# Antibody Fv interface with primosomal replication protein N

Target, primosomal replication protein N from Betaproteobacteria: MQNRLVLTVTVDREDALRYTPAGLPVVEMWLKHQSRQSAGGFERDVACDIQAVWVGEEAKKHAGKLAGRVMNVTGFLSQRSLRNPRLVLNIEYVEFVKG

Starting Fv, numbered sequentially along the heavy (H:) and light (L:) chains: VH: QVQLLQSGAELVRPGSSVKISCKASGYTSTASEYHWVKQRPGQGLEWIGQIYDVNGKTHYNGNFRDKATLTADKSSSTAYMHLSSLTSEDSAVYFCARYDLYYVDEVYWGQGTLVTVSA VL: DIQMTQSPASLSVSVGETVTITCRASENIDKYFIWYQQKQGKSPQLLVYAASILYDGVPSRFSGSGSGTQYSLKINSLQSEDFGSYYCQHSYSKPHTFGAGTKLEIK

All structures here, and all verdicts on whether binding rises, falls or holds, are computed rather than measured.

## CDR-H3 and the light chain around the target's Pro21 loop

Step 1. The H:p.Tyr27Phe/H:p.Tyr103Leu/L:p.Tyr49Asn variant is predicted to bind about as well as the starting design, which remains the template (the best design so far). H:Phe27 loses the packing on the target's Leu82 (target residues carry no prefix), and H:Leu103 only grazes Ser78 to Arg80. L:Asn49 keeps Pro21 and trades Thr20 packing for a hydrogen bond to the Tyr19 backbone. Gains and losses may cancel.

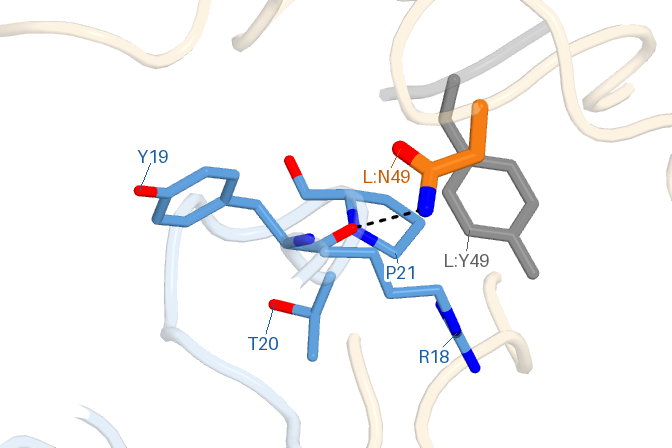
L:p.Tyr49Asn beside Arg18 to Pro21, with the old side chain gray, the new one orange and target residues blue. Dashes in these pictures mark polar contacts in a single prediction; only those that persist from model to model count as bonds in the text.

Step 2. Relative to the template, H:p.Leu101Asp/H:p.Val104Ser/H:p.Asp105Arg makes the Fv a poorer predicted binder. No reliable pose emerges. In the template, H:Val104 rests against Thr20 and Val55, and H:Asp105 forms a salt bridge with Arg18. An arginine facing Arg18 could be repelled, though the three replacements cannot be separated.

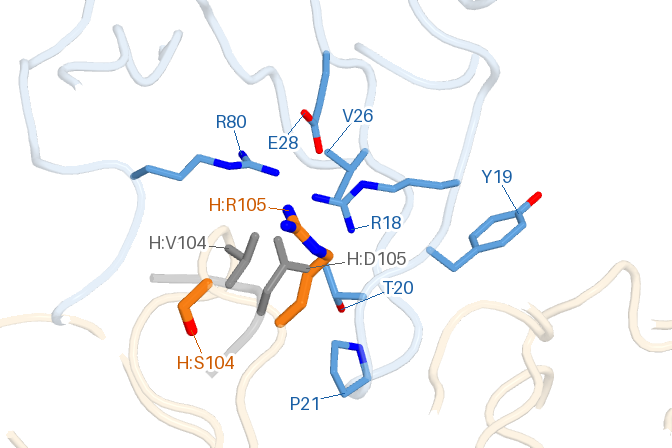
H:p.Asp105Arg/H:p.Val104Ser laid onto the template's pose, near Arg18, Thr20 and Glu28.

Step 3. H:p.Glu33Ile/L:p.Asp30Met/L:p.Ile34Trp is worth a look, because it is predicted to impair binding. The Fv cannot be placed with confidence. Methionine cannot reproduce the hydrogen bond from L:Asp30 to Tyr19, and tryptophan may be too bulky where L:Ile34 meets Pro21.

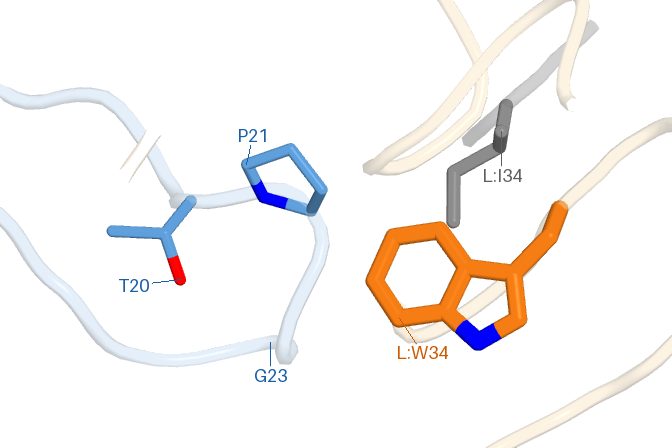
L:p.Ile34Trp beside Thr20, Pro21 and Gly23.

Step 4. The H:p.Val104Asn variant is expected to bind less tightly than the template. Its pose is uncertain. In this template, a polar amide is probably a poor substitute for the valine lying against Thr20 and Val55.

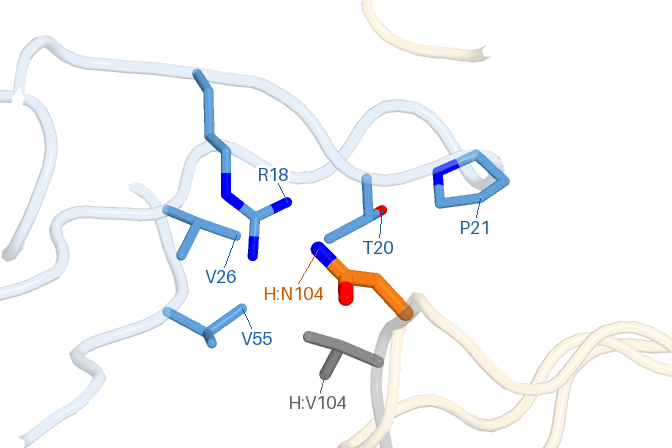
H:p.Val104Asn laid onto the template's pose, near Thr20, Val26 and Val55.

## The light chain around Tyr19

Step 5. Relative to the template, H:p.Tyr99Arg/L:p.Tyr32Ser/L:p.Asp56Ile lowers predicted affinity. No dependable complex is found. The variant gives up the H:Tyr99 ring on Pro21 and Ala22, the L:Tyr32 ring on Tyr19 and Gly23, and the L:Asp56 salt bridge with Arg83. Any of these losses could matter.

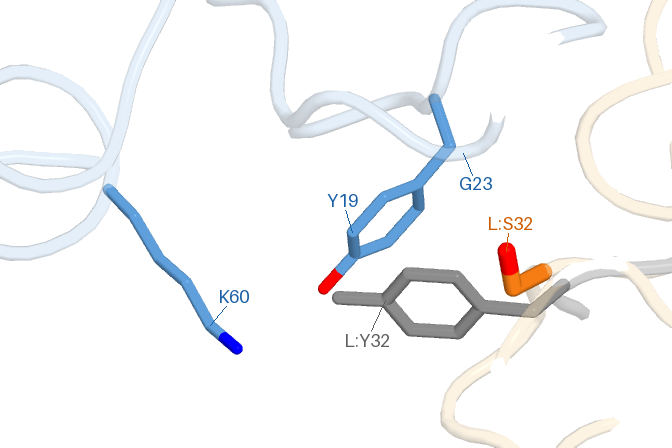
L:p.Tyr32Ser beside Tyr19, Gly23 and Lys60.

Step 6. L:p.Tyr32Arg is worth a look, because it is predicted to improve binding. The old CDR-L1 tyrosine lies against Tyr19 and Gly23 and hydrogen-bonds to Lys60. Arginine keeps the Tyr19 packing and reaches Glu57, on a target helix, to form a salt bridge. That pairing apparently outweighs the like charge of nearby Lys60. This variant becomes the template.

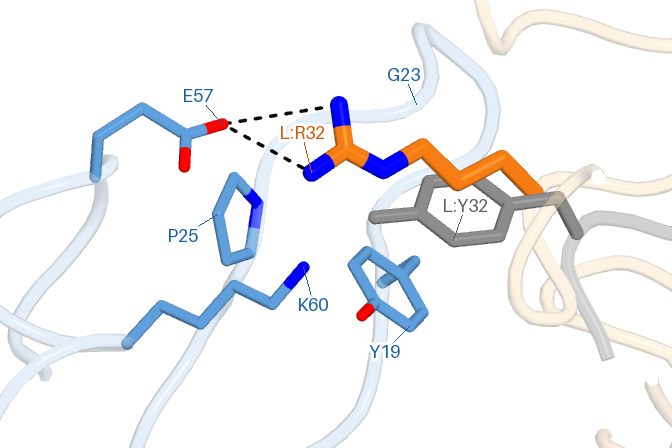
L:p.Tyr32Arg among Tyr19, Gly23, Glu57 and Lys60.

Step 7. The L:p.Ala50Val variant is expected to bind far less tightly than the template. It has no trustworthy pose. L:Ala50, in CDR-L2, sits directly against Tyr19, where a branched, wholly nonpolar side chain may crowd the target strand without offering a hydrogen bond in return.

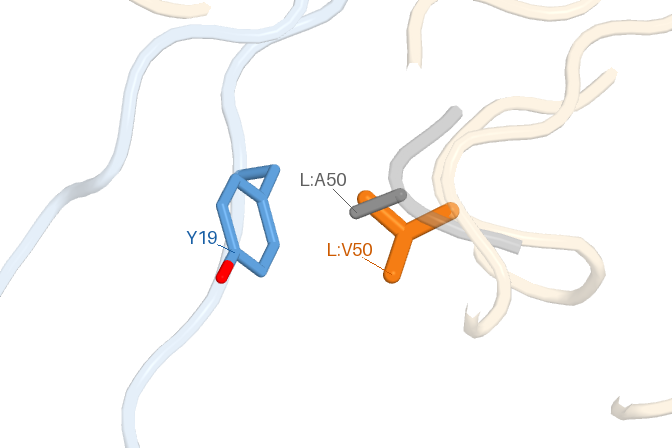
L:p.Ala50Val beside Tyr19.

## CDR-H3 and CDR-L2 along the target's strands

Step 8. Relative to the template, H:p.Tyr103Phe/H:p.Val104Asn/L:p.Ala50Ser makes the Fv a better predicted binder. H:Tyr103 lies along Arg80, Ser81 and Leu82, whereas H:Phe103 settles against Val26, Val53, Val88 and Arg80, and its backbone hydrogen-bonds to Arg18. Losing the hydroxyl plausibly suits this valine-rich patch. L:Ser50 keeps the Tyr19 packing and adds a hydrogen bond to that residue's backbone.

H:Asn104 leaves Thr20 and Val55 and only brushes Arg80. It is unfavorable alone in step 4, so its cost seems to be offset or to depend on context. All three replacements enter the template, with none individually credited.

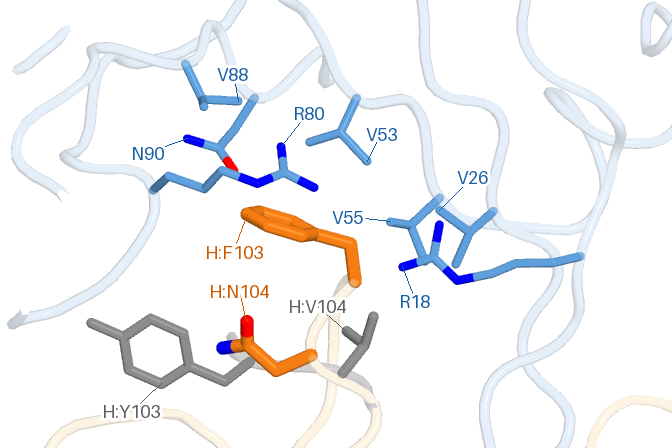
H:p.Tyr103Phe/H:p.Val104Asn near Arg18, Val26, Val53 and Val88, with the old binder laid onto the new pose.

Step 9. H:p.Ser32Ala/H:p.Phe103Tyr/L:p.Ser50Ala deserves attention, because it sharply impairs predicted binding. The restored H:Tyr103 leaves the valine patch for Phe76 and Asn90 and loses the Arg18 hydrogen bond, while L:Ala50 cannot bond to the Tyr19 backbone. Neither residue at H:32 steadily touches the target. The two reversions, made with H:Asn104 still present, are therefore the likelier cause.

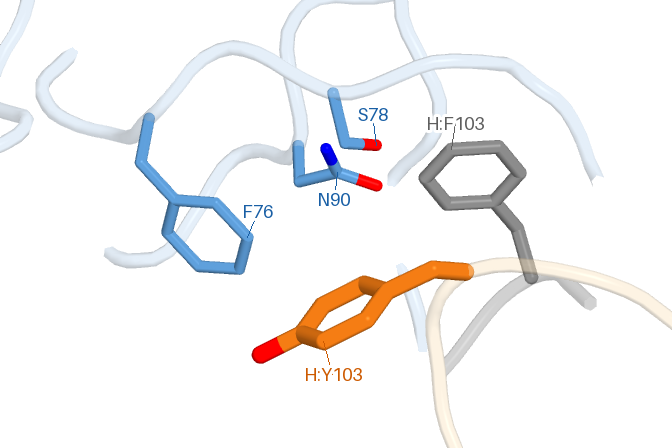
H:p.Phe103Tyr near Phe76, Ser78 and Asn90, with the old binder laid onto the new pose.

## Around Arg18 to Gly23, and the Leu82 loop

Step 10. The H:p.Tyr27Val/L:p.Tyr49Ile variant is expected to bind about as well as the template, which stays unchanged. H:Val27 lets go of Leu82, but H:Thr28 takes up that contact. In the framework, L:Ile49 covers Pro21 as the tyrosine does, suggesting that a ring is not essential there.

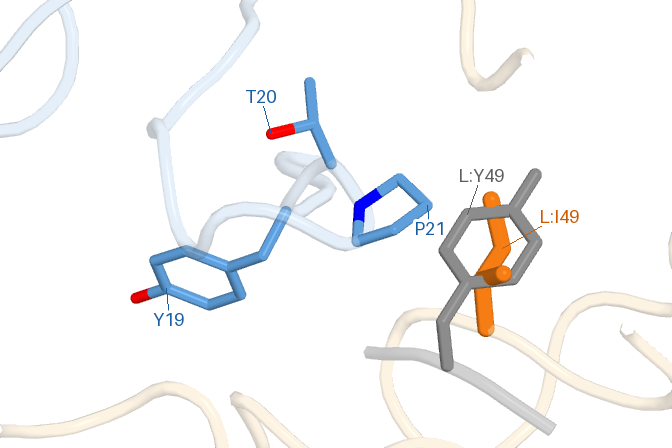
L:p.Tyr49Ile beside Tyr19, Thr20 and Pro21.

Step 11. Relative to the template, H:p.Tyr99Phe/L:p.Arg32Lys gives a poorer predicted binder. H:Phe99 preserves the packing on Pro21 and Ala22. L:Lys32 stays on Tyr19 and near Lys60, but loses the Glu57 salt bridge and the template's hydrogen bond to the Gly23 backbone. Positive charge alone seems insufficient, perhaps because arginine's broad guanidinium group can serve both partners at once.

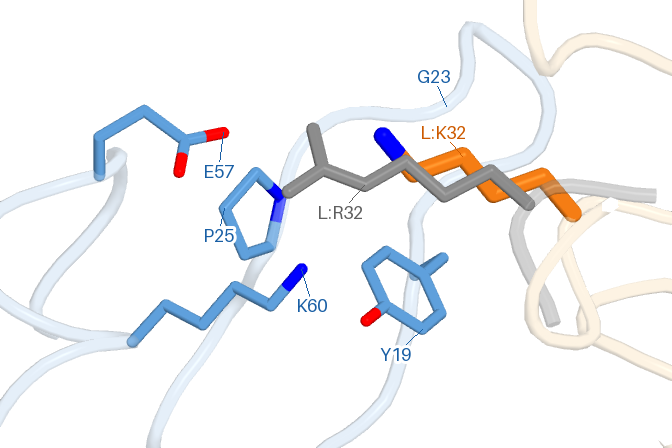
L:p.Arg32Lys among Tyr19, Gly23, Glu57 and Lys60.

Step 12. L:p.Ile34Tyr/L:p.Tyr49Gly is worth a look, because it greatly weakens predicted binding. The placement of the Fv is unresolved. Both original side chains press against Pro21, so enlarging one and removing the other may crowd one side of the proline while uncovering another.

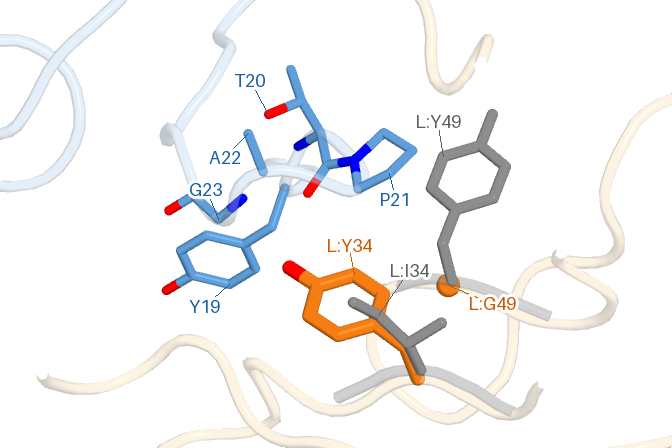
L:p.Ile34Tyr/L:p.Tyr49Gly laid onto the template's pose, beside Tyr19 to Gly23.

Step 13. The L:p.Arg32Leu/L:p.Ser50Thr/L:p.Ser91Arg variant is expected to bind less tightly than the template. L:Leu32 touches Tyr19 and Gly23 but makes none of arginine's polar bonds. L:Thr50 keeps the Tyr19 backbone hydrogen bond and loses the packing. L:Arg91 gains a bond to the Pro21 backbone and contact with Ala22, apparently too little to compensate.

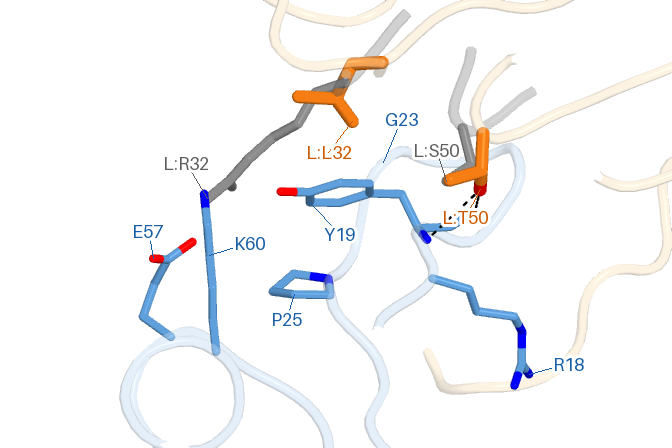
L:p.Arg32Leu/L:p.Ser50Thr near Tyr19, Gly23, Glu57 and Lys60.

Step 14. Relative to the template, H:p.Tyr27Trp/H:p.Asp105Asn gives a roughly equivalent predicted binder and is not carried forward. H:Trp27 loses Leu82. H:Asn105 stays against Pro21 and replaces the Arg18 salt bridge with a hydrogen bond, so a neutral polar partner for Arg18 appears adequate.

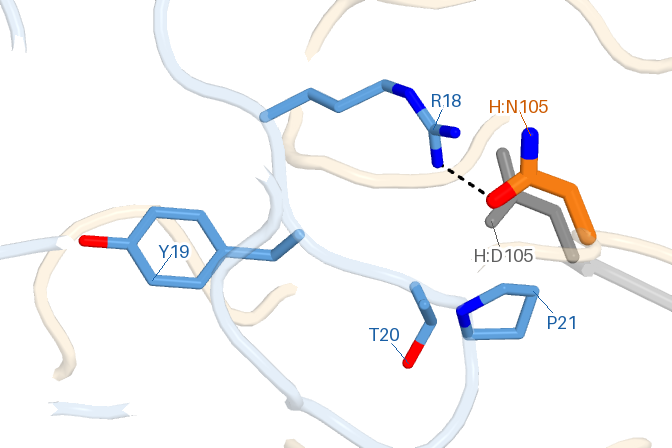
H:p.Asp105Asn beside Arg18 to Pro21.

Step 15. H:p.Tyr27Phe/L:p.Ser91Val deserves attention, because it improves predicted binding. In CDR-L3, L:Ser91 only skims Pro21 to Gly23, whereas valine fits against Ala22 and Gly23. H:Phe27 cedes Leu82 to H:Thr28. Added nonpolar packing on these two small target residues is a plausible explanation, although neither replacement is tested alone. Both enter the template.

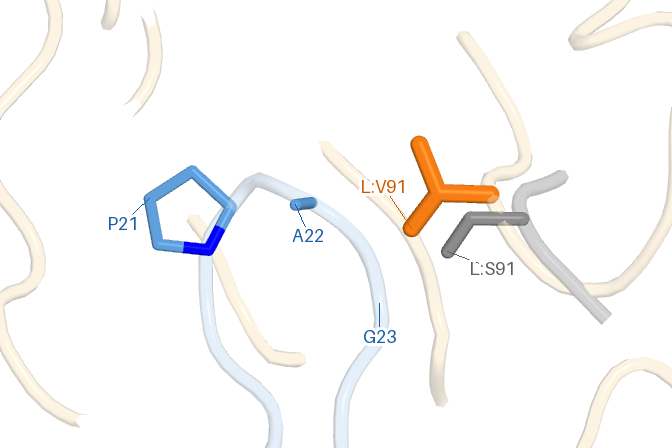
L:p.Ser91Val beside Pro21, Ala22 and Gly23.

## CDR-H3 aromatics and CDR-L1

Step 16. The H:p.Tyr102Asp variant is expected to bind about as well as the template, which is retained. Both side chains make only glancing contact with Thr20 and Leu24, which probably explains why such a change in size and charge matters so little.

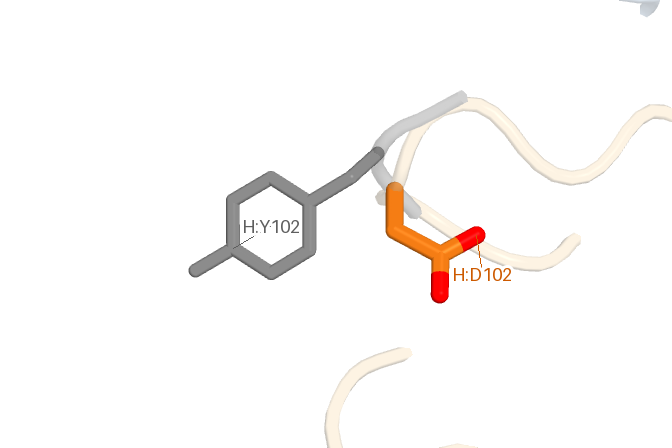
H:p.Tyr102Asp, with no target residue close enough to draw.

Step 17. Relative to the template, H:p.Tyr99Glu/H:p.Tyr102Ser/L:p.Arg32Trp makes the Fv a far poorer predicted binder. No convincing pose results. Glutamate would put a charge against nonpolar Pro21 and Ala22, and tryptophan cannot form the Glu57 salt bridge. Given step 16, H:Ser102 is the least likely cause.

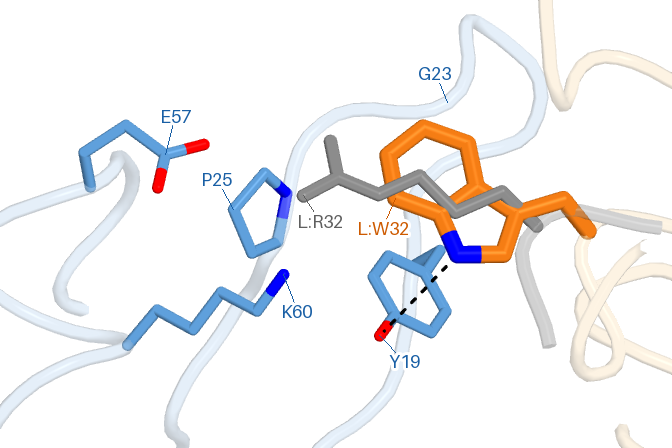
L:p.Arg32Trp among Tyr19, Gly23, Glu57 and Lys60.

Step 18. H:p.Phe103Tyr/L:p.Arg32Met is worth a look, because it is predicted to impair binding. H:Tyr103 again gives up the valine patch and the Arg18 bond, this time lying against Arg80 and Asn90. L:Met32 touches Tyr19 and Gly23 without arginine's polar bonds, and L:Val91 loses its packing. Either replacement could contribute.

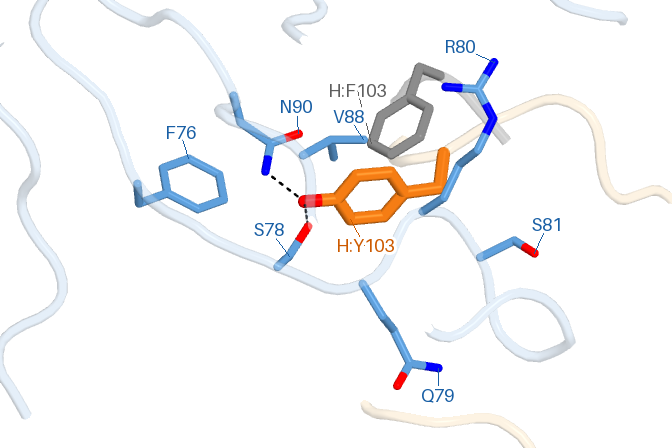
H:p.Phe103Tyr near Phe76, Arg80, Val88 and Asn90.

## The whole interface

The best design combines steps 6, 8 and 15: H:p.Tyr27Phe/H:p.Tyr103Phe/H:p.Val104Asn with L:p.Tyr32Arg/L:p.Ala50Ser/L:p.Ser91Val. It is predicted to bind far better than the starting Fv, and its interface is modelled with moderate confidence.

Final Fv: VH: QVQLLQSGAELVRPGSSVKISCKASGFTSTASEYHWVKQRPGQGLEWIGQIYDVNGKTHYNGNFRDKATLTADKSSSTAYMHLSSLTSEDSAVYFCARYDLYFNDEVYWGQGTLVTVSA VL: DIQMTQSPASLSVSVGETVTITCRASENIDKRFIWYQQKQGKSPQLLVYSASILYDGVPSRFSGSGSGTQYSLKINSLQSEDFGSYYCQHVYSKPHTFGAGTKLEIK

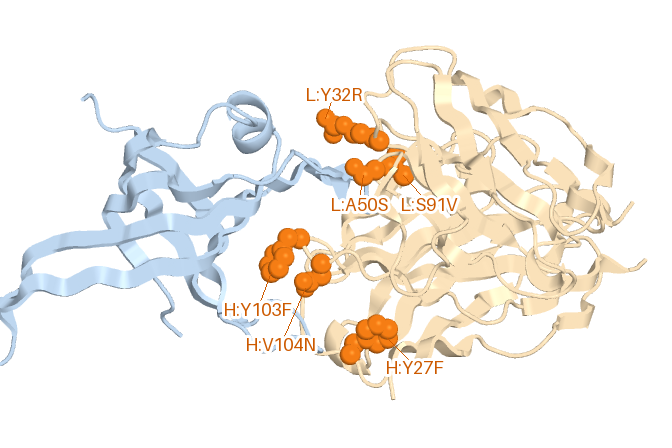
The final complex, with the target pale blue, the binder pale orange and side chains that differ from the start as orange spheres.

The predictions favor a binder that encloses the target's Arg18 to Gly23 segment and reaches both Glu57 and the valine patch. Arginine at L:32, pairing with Glu57, is the only gain shown by a single replacement. Combined replacements support phenylalanine at H:103 against Val26, Val53 and Val88, serine at L:50 for the Tyr19 backbone, and valine at L:91 against Ala22 and Gly23. They also favor keeping an aromatic ring at H:99 and isoleucine at L:34 around Pro21, with aspartate or asparagine at H:105 facing Arg18.

H:27 and H:102 appear tolerant, and L:49 accepts isoleucine or asparagine. The predictions argue against valine at L:50 and against asparagine at H:104 on its own. With less certainty, because these come in combinations, they disfavor tyrosine at H:103, charge at H:99, arginine at H:105, large aromatics at L:34, glycine at L:49 and giving up L:Arg32.